Substitutions in a nanobody against a PqqD family peptide chaperone

The target is the HPr-rel-A system PqqD family peptide chaperone from an unclassified Thioalkalivibrio: MSDNALQIVQGVHLRQCGEQWAAFHVGTGDTHLLDAVAGEILHCLRERGPLRRSDLSDCLEWDDAGGGPLAEWVAALLNHRLIREHVECLRGNAD

The starting nanobody, numbered sequentially along its chain: EVQLVESGGGVVQPGGSLRLSCVASRIITDSSAFAWYRQTPGNQRDWLATIFAGDRTSYADSVKGRFTVSRDNAKNTVYLQMNSLRPEDTALYYCRDMYHKYWGQGTLVTVSS

A model of the two together, with the target as the first chain:
Amino acid sequence: MSDNALQIVQGVHLRQCGEQWAAFHVGTGDTHLLDAVAGEILHCLRERGPLRRSDLSDCLEWDDAGGGPLAEWVAALLNHRLIREHVECLRGNAD
Amino acid sequence: EVQLVESGGGVVQPGGSLRLSCVASRIITDSSAFAWYRQTPGNQRDWLATIFAGDRTSYADSVKGRFTVSRDNAKNTVYLQMNSLRPEDTALYYCRDMYHKYWGQGTLVTVSS
């Protein structure tokens, strides 16, 4: 399991209607209907920027250290290309 | 404030079955998601099963094929059907509303001959 931070894919827009969410990717035209939990995950990432899974669990106030059911939502969001792993570049140009 | 009340626990012989219920204080919709956990003394809570929006489900390997999570939105209730129970399934069982941080008080399941 990767420990890289997660971030919303560029070009993804969110719309919330009550507890339902929709994600629309302007570049591909794909639309995804999301449950309330998936929507809150994307909302946390939009508000706070890239987060590792444990930090995401803290943002959601789940107290499960990013295990269990969070992994299932993260996998689904990755599979739908709504989020991606933030691969931190090594510091190659240290001043 | 969201409250969850688990029920249906009890004493059952190995190989037996129980159906647990979790009644939510708020209206459950198709966009709601719920999970079941269990805990033995001195251990962390173990995730067992999740019911996602659209009634999709996922299970921990230790219970796959034996446990089934379901819901009845009209009754604001989530269920855990437990079949082929084993002594290692003895635990305090909790449901959780995955949108809120609230835990119920749990319902005790004892599997003993």
């Amino acid at each position: 399991m990767s420990d890289n931070a997660l971030q919303i894919v560029q070009g993804v827009h969110l719309r919330q209607c009550g507890e339902q969410w929709a994600a629309f990717h302007v570049g591909t035209g794909d639309t995804h209907l999301l449950d309330a939990v998936a929507g809150e995950i994307l909302h946390c990432l939009r508000e706070r920027g890239p987060l590792r899974r444990s930090d995401l669990s803290d943002c959601l106030e789940w107290d499960d250290a990013g295990g269990g059911p969070l992994a299932e939502w993260v996998a689904a969001l990755l599979n739908h290309r709504l989020i991606r792993e933030h691969v931190e570049c090594l510091r190659g140009n240290a001043d | 404030e969201v409250q969850l009340v688990e029920s249906g626990g009890g004493v059952v012989q190995p190989g037996g079955s129980l159906r647990l219920s979790c009644v939510a204080s708020r209206i459950i919709t198709d966009s709601s998601a719920f999970a079941w956990y269990r805990q033995t003394p001195g251990n962390q809570r173990d995730w067992l099963a999740t019911i996602f929006a659209g009634d999709r489900t996922s299970y921990a390997d230790s219970v796959k094929g034996r446990f089934t999570v379901s819901r009845d939105n009209a009754k604001n209730t989530v269920y855990l059907q437990m079949n082929s129970l084993r002594p290692e399934d003895t635990a305090l069982y909790y449901c959780r509303d995955m949108y809120h941080k609230y835990w119920g008080q749990g319902t005790l399941v004892t599997v003993s001959s």

All structures and outcomes here are computed predictions, and none has been measured in an experiment.

1. The starting nanobody is the incumbent, the best design so far. Its S58 in CDR2 hydrogen-bonds to the target's E72, while in CDR3, Y99 rests on the target's A36 and E40, and K101 forms a salt bridge with E61. What do S58T, Y99L and K101Y do together? Prediction: The modelled interaction gets weaker, and no reliable pose emerges. Losing the lysine's charge beside an acidic residue may contribute, but the three substitutions cannot be separated.

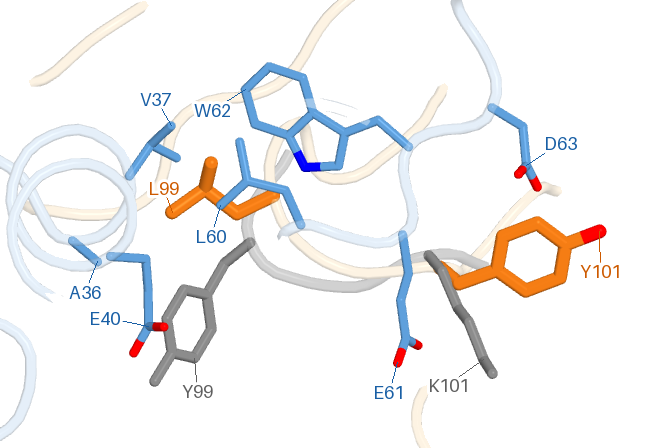
Y99L and K101Y overlaid on the incumbent's pose near target A36, E40 and E61, with old side chains gray, new ones orange and target residues blue. The close-ups each come from a single predicted structure, whose polar contacts are dashed; only those that persist from model to model count as bonds in the text.

2. The binder's S31 in CDR1 only grazes the target's E19, Q20, D35 and A36. Its R96 in CDR3 hydrogen-bonds to the target's backbone at E61 and lies against W62. How does S31K with R96V fare? Prediction: This variant is expected to be a weaker binder, and its placement is uncertain. Valine cannot make the arginine's hydrogen bond, which may outweigh any attraction between the new lysine and nearby acids.

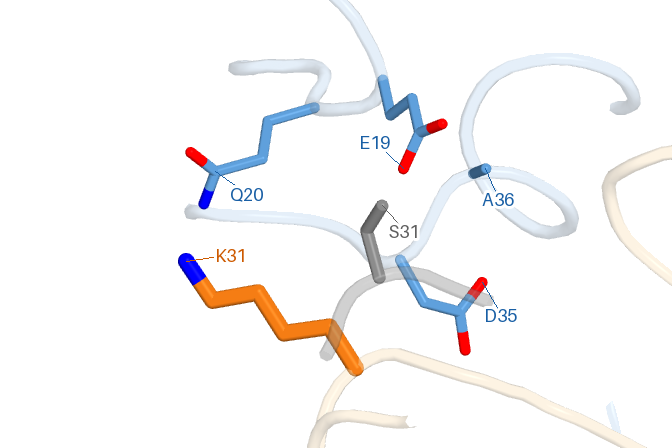
S31K beside target E19, Q20, D35 and A36.

3. What if S31R replaces that lightly engaged serine, while F52L shrinks a CDR2 ring that sits on the target's E72 and W73? Prediction: The modelled interaction weakens, leaving no dependable pose. Branched leucine may fit the helix surface poorly, or arginine may not suit position 31. The starting design stays.

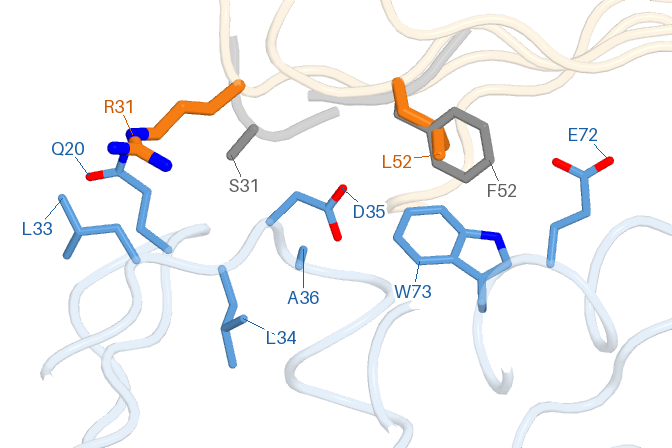
S31R and F52L with target Q20, D35, E72 and W73.

4. In CDR3, M98 touches the target's W62, P69 and W73 and makes a backbone hydrogen bond to W62. Its neighbours R96 and Y99 meet the target's E61/W62 and A36/E40 respectively. What follows from R96T, M98L and Y99L? Prediction: A weaker binder is expected, with no settled pose. Threonine lacks arginine's reach, and leucine may fit between the tryptophans less easily than flexible methionine, though neither is tested alone.

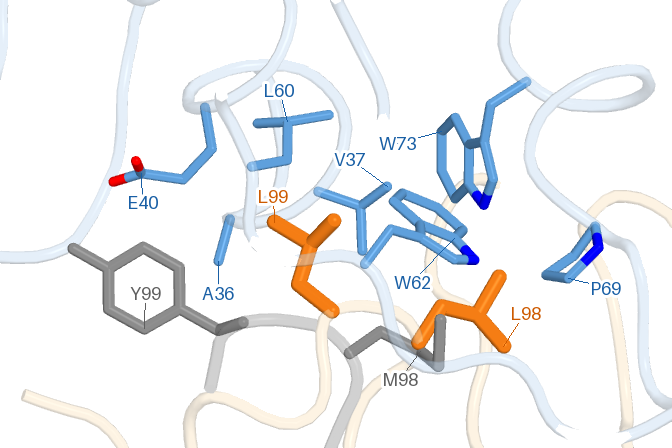
M98L and Y99L with target A36, E40, W62, P69 and W73.

5. The binder's S31 and S32 both brush the target's E19, and S31 also skims Q20, D35 and A36. What is the effect of S31A with S32K? Prediction: The modelled interaction is weaker, and the nanobody cannot be placed with confidence. The slight original contacts do not explain this, but a lysine near a glutamate is evidently no guarantee of a gain.

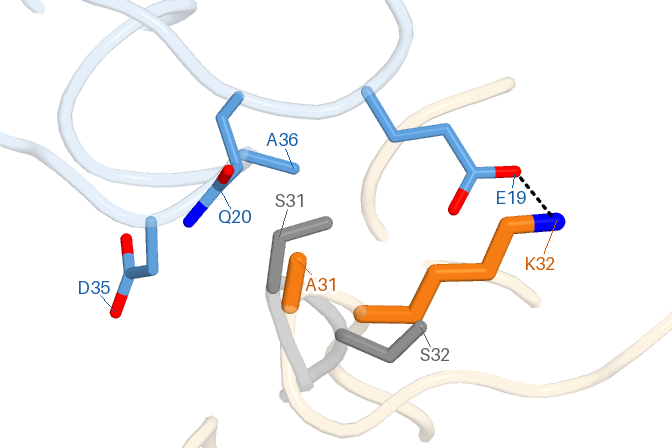
S31A and S32K near target E19, Q20, D35 and A36.

6. S32R lengthens a binder side chain at the edge of the target's E19, F52Y adds a hydroxyl to the ring on E72 and W73, and R96K changes the base that meets E61 and W62. How does this set compare? Prediction: It is expected to be a weaker binder and has no trustworthy pose. Two substitutions look conservative, yet a hydroxyl needs room and a partner, and lysine offers fewer hydrogen bonds than arginine. Any of the three could be responsible.

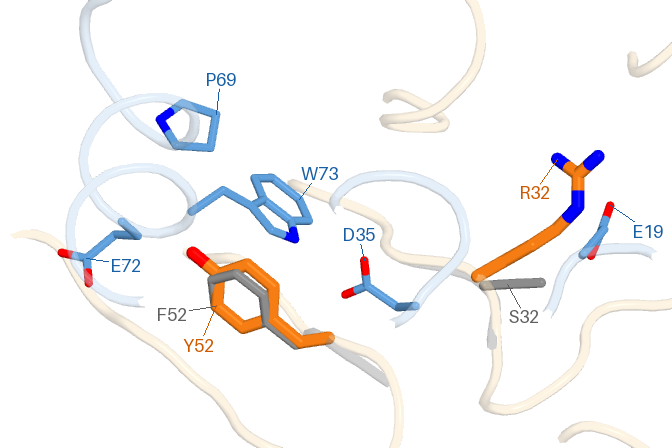
F52Y and S32R on the incumbent's pose, near target E19, E72 and W73.

7. In CDR1, T29 hardly reaches the target's E19, and A33 sits against W73. The binder's M98 spans the target's W62, P69 and W73. What happens with T29S, A33L and M98A? Prediction: The modelled interaction gets weaker and the pose becomes doubtful. Alanine at 98 probably leaves hydrophobic surface uncovered, while leucine at 33 may crowd the target's W73.

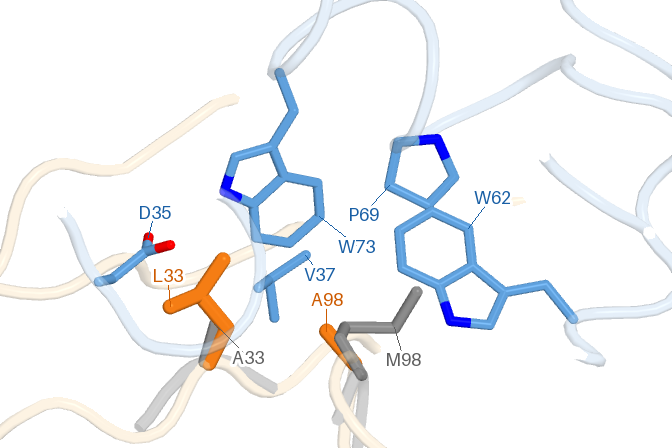
M98A and A33L on the incumbent's pose, with target W62, P69 and W73.

8. In CDR2, T50 lightly touches the target's P69 and W73, and S58 hydrogen-bonds to E72. What do T50N and S58P bring? Prediction: The result is expected to be a weaker binder, without a credible pose. Asparagine puts a polar amide beside two nonpolar rings, and proline may distort the backbone at 58.

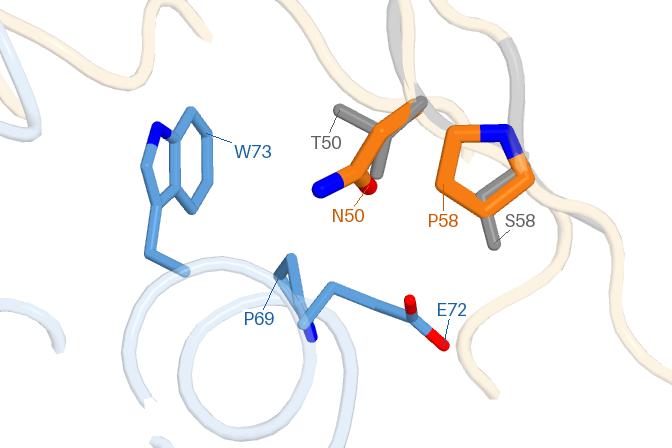
S58P and T50N on the incumbent's pose, with target P69, E72 and W73.

9. S31G removes a binder side chain that skims the target's E19, Q20, D35 and A36, and M98D replaces the methionine on W62, P69 and W73. Where does this pair stand? Prediction: The modelled interaction weakens, and no convincing complex forms. Burying a carboxylate among hydrophobic rings is a plausible cost, although the glycine could contribute too.

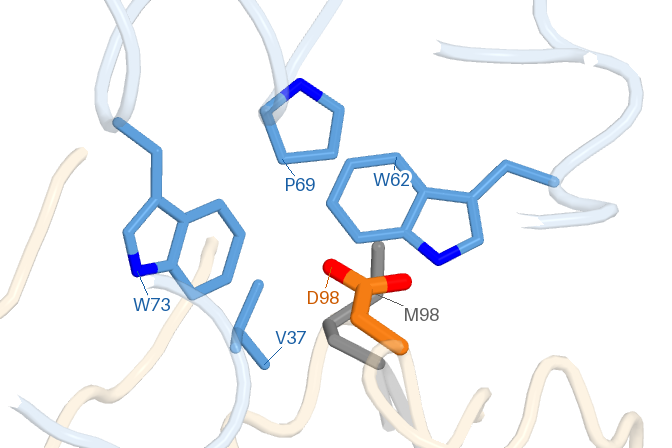
M98D on the incumbent's pose, with target V37, W62, P69 and W73.

10. What if S31G, at that same faint contact, is paired with A33T, where the binder's alanine meets the target's W73? Prediction: A weaker binder is expected, with an unresolved pose, so the starting design remains the incumbent. Branched threonine may be awkward against the ring, and glycine may loosen CDR1.

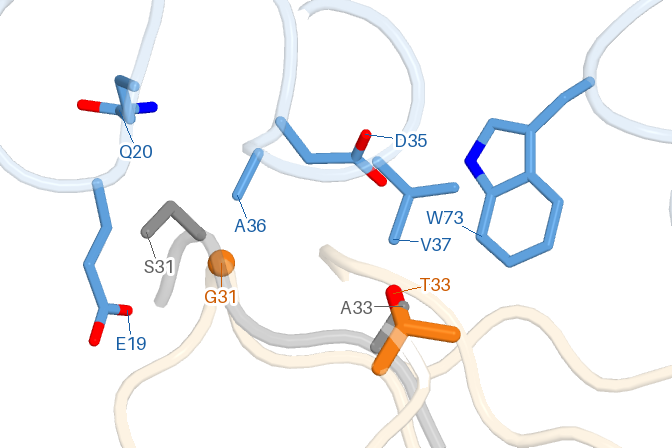
A33T and S31G with target E19, D35, V37 and W73.

11. The binder's S31 makes only glancing contact around the target's E19 and D35, as does T50 with P69 and W73. What comes of S31W and T50P? Prediction: The modelled interaction gets much stronger, and this variant becomes the incumbent. W31 spreads over the target's E19, Q20, L33, L34 and D35, and its backbone hydrogen-bonds to that of A36. P50 nestles against the target's P69, E72 and W73. Elsewhere, the binder's S32 gains a hydrogen bond to E19, A33 reaches V37, and W47 bonds to the backbone of G68, while K101 stops packing on E61. Both new rings probably fill underused space, but their shares of the gain are unknown.

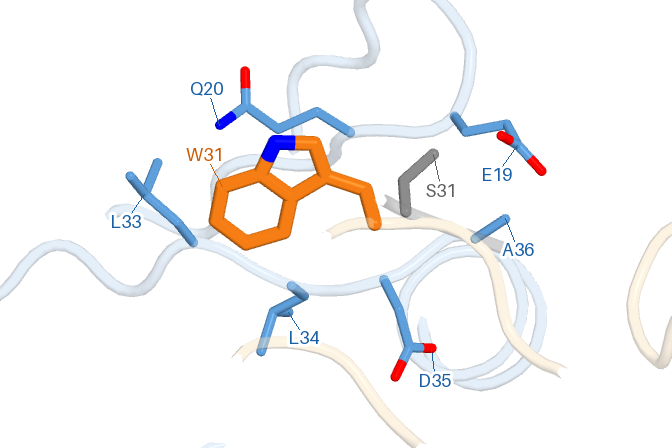
S31W with target E19, Q20, L33, L34, D35 and A36.

12. In this incumbent, R26 in CDR1 pairs with the target's E19, and Y99 lies on A36 and E40. The binder's K101 now forms a salt bridge with the target's E40, bonds to the backbone of L60 and touches W62. What do R26Q, Y99G and K101D do? Prediction: The variant is expected to be a much weaker binder, with no reliable pose. It removes two positive charges and adds a negative one facing an acidic surface, a likely penalty on top of the lost tyrosine packing.

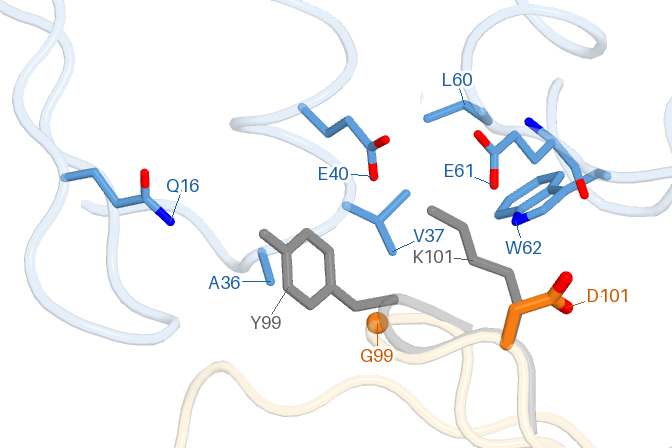
Y99G and K101D on the incumbent's pose, with target A36, E40, L60 and W62.

13. The binder's M98 still lies on the target's W62, P69 and W73, with its backbone bonded to W62. What does M98G do alone? Prediction: The modelled interaction becomes far weaker, and the pose is no longer dependable. Here one substitution accounts for the loss. Glycine could in principle keep the backbone bond, so the missing side chain or added loop flexibility is the likely cause.

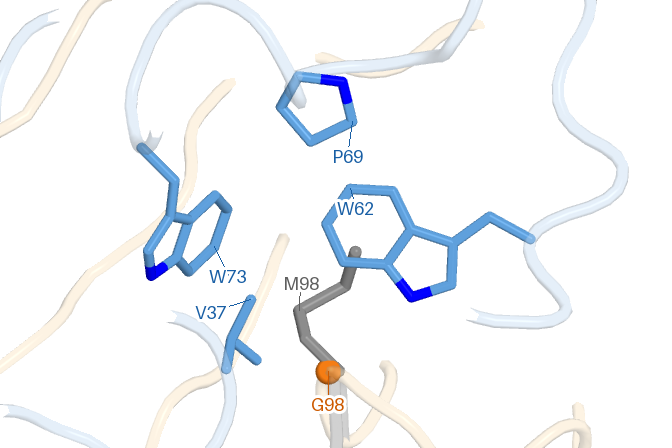
M98G on the incumbent's pose, with target V37, W62, P69 and W73.

14. The binder's S58 still hydrogen-bonds to the target's E72 and rests against it. What does S58G do alone? Prediction: A stronger binder is expected, and the glycine is carried forward. G58 scarcely touches E72, but the binder's F52 gains contact with the target's D35, R56 reaches A76, and K101 pairs with E61. The W31 backbone bond to the target's A36 and the A33 contact with V37 are lost. Removing the side chain may let CDR2 settle differently, which would fit the losses in variants carrying bulkier threonine or proline here.

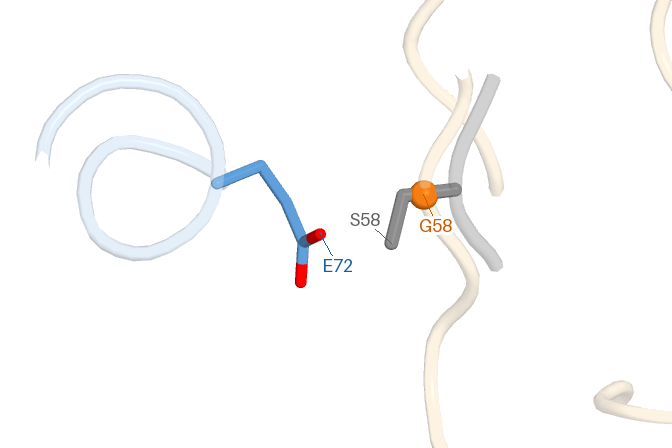
S58G beside target E72.

15. The binder's Y59 in CDR2 just brushes the target's E72, M98 covers W62, P69 and W73, and Y99 touches A36. How do Y59H, M98I and Y99G fare? Prediction: The modelled interaction gets much weaker, and placement is uncertain. Isoleucine is hydrophobic but branches near the backbone, so it may not reproduce methionine's fit. Glycine at 99 also gives up side-chain packing.

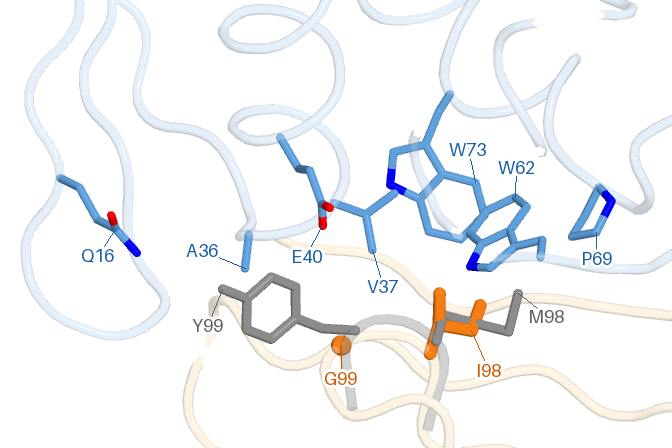
M98I and Y99G on the incumbent's pose, with target A36, W62, P69 and W73.

16. The binder's S32 hydrogen-bonds to the target's E19, R56 in CDR2 leans on A76, and Y59 grazes E72. What follows from S32G, R56S and Y59Q? Prediction: This is expected to be a far weaker binder, lacking a credible pose. Glycine has no hydroxyl to offer the target's E19, and serine is probably too short to reach A76, so two contacts may go at once.

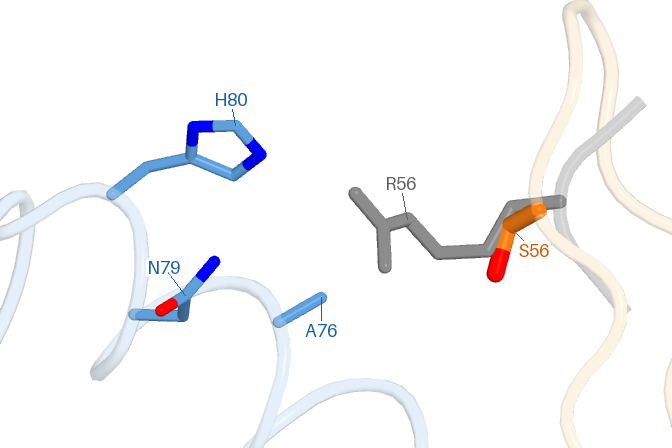
R56S near target A76, N79 and H80.

17. The binder's F52 now touches the target's D35, E72, W73 and A76, T57 in CDR2 skims E72, and Y99 meets A36. What do F52M, T57S and Y99L yield? Prediction: The modelled interaction gets stronger, and all three enter the incumbent. M52 keeps the target's E72 and W73, L99 covers A36 and E40, and S57 has no steady contact. The binder's W31 regains its backbone bond to A36, A33 returns to V37, and K101 packs on W62. Less bulky hydrophobic side chains may let the loops seat better, though no substitution is isolated. Y99L also appeared in trials 1 and 4, so its companions or the surrounding sequence evidently matter.

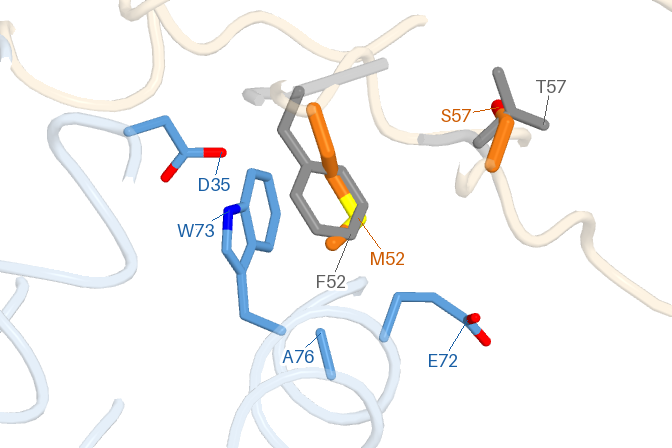
F52M and T57S with target D35, E72, W73 and A76.

18. The binder's W31 covers the target's E19, Q20 and L33 through D35 and bonds to A36, M52 lies on E72 and W73, and L99 meets A36 and E40. What happens with W31T, M52L and L99Y? Prediction: A much weaker binder is expected, and it adopts a different pose. T31 touches only the target's Q20, L52 sits on D35, V37 and W73, and Y99 moves to G18 and E19. Losing the broad tryptophan contact probably helps dislodge the nanobody, although the other substitutions may share the blame.

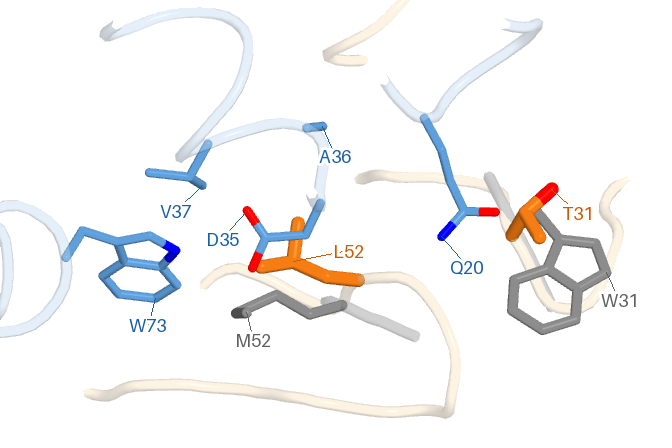
W31T and M52L near target Q20, D35, V37 and W73, with the old binder laid onto the new pose.

19. The binder's S32 hydrogen-bonds to the target's E19, and R96 rests on W62. What is the effect of S32N with R96E? Prediction: The modelled interaction gets far weaker, with no trustworthy pose. Glutamate reverses a charge near the target's acidic E61, and asparagine may not match serine's hydrogen-bond geometry.

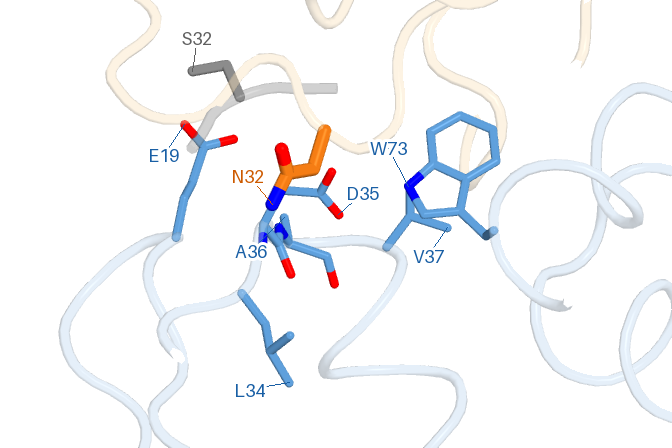
S32N on the incumbent's pose, near target E19, D35 and A36.

The best design overall comes from trial 17 and carries S31W, T50P, F52M, T57S, S58G and Y99L. It has a confidently modelled interface and is expected to be a much stronger binder than the starting nanobody.

Its sequence is: EVQLVESGGGVVQPGGSLRLSCVASRIITDWSAFAWYRQTPGNQRDWLAPIMAGDRSGYADSVKGRFTVSRDNAKNTVYLQMNSLRPEDTALYYCRDMLHKYWGQGTLVTVSS

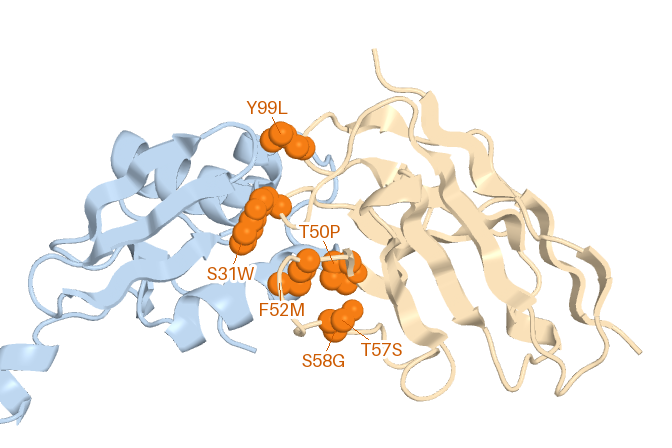
The final complex, with the target pale blue, the binder pale orange and side chains that differ from the start as orange spheres.

The predictions favor hydrophobic coverage of the target's W62, P69 and W73, supplied by methionines at binder positions 98 and 52, proline at 50, small alanine at 33 and framework W47. They also favor a large aromatic at binder position 31, across the target's E19, Q20 and L33 through D35, with leucine at 99 on A36 and E40. Glycine is preferred at 58, even at the cost of a hydrogen bond. Around these contacts, the favored design keeps R26 and S32 for the target's E19, R56 for A76, R96 for W62, and K101 for E61.

The predictions argue against replacing the binder's M98, enlarging A33 or S32, and putting acids at 96 or 101. Variants adding positive charge at 31 or 32 also lost, so charge alone seems insufficient on this acidic target. Only the preference for glycine over serine at 58 and for methionine over glycine at 98 rest on single substitutions; the rest are inferred from combinations.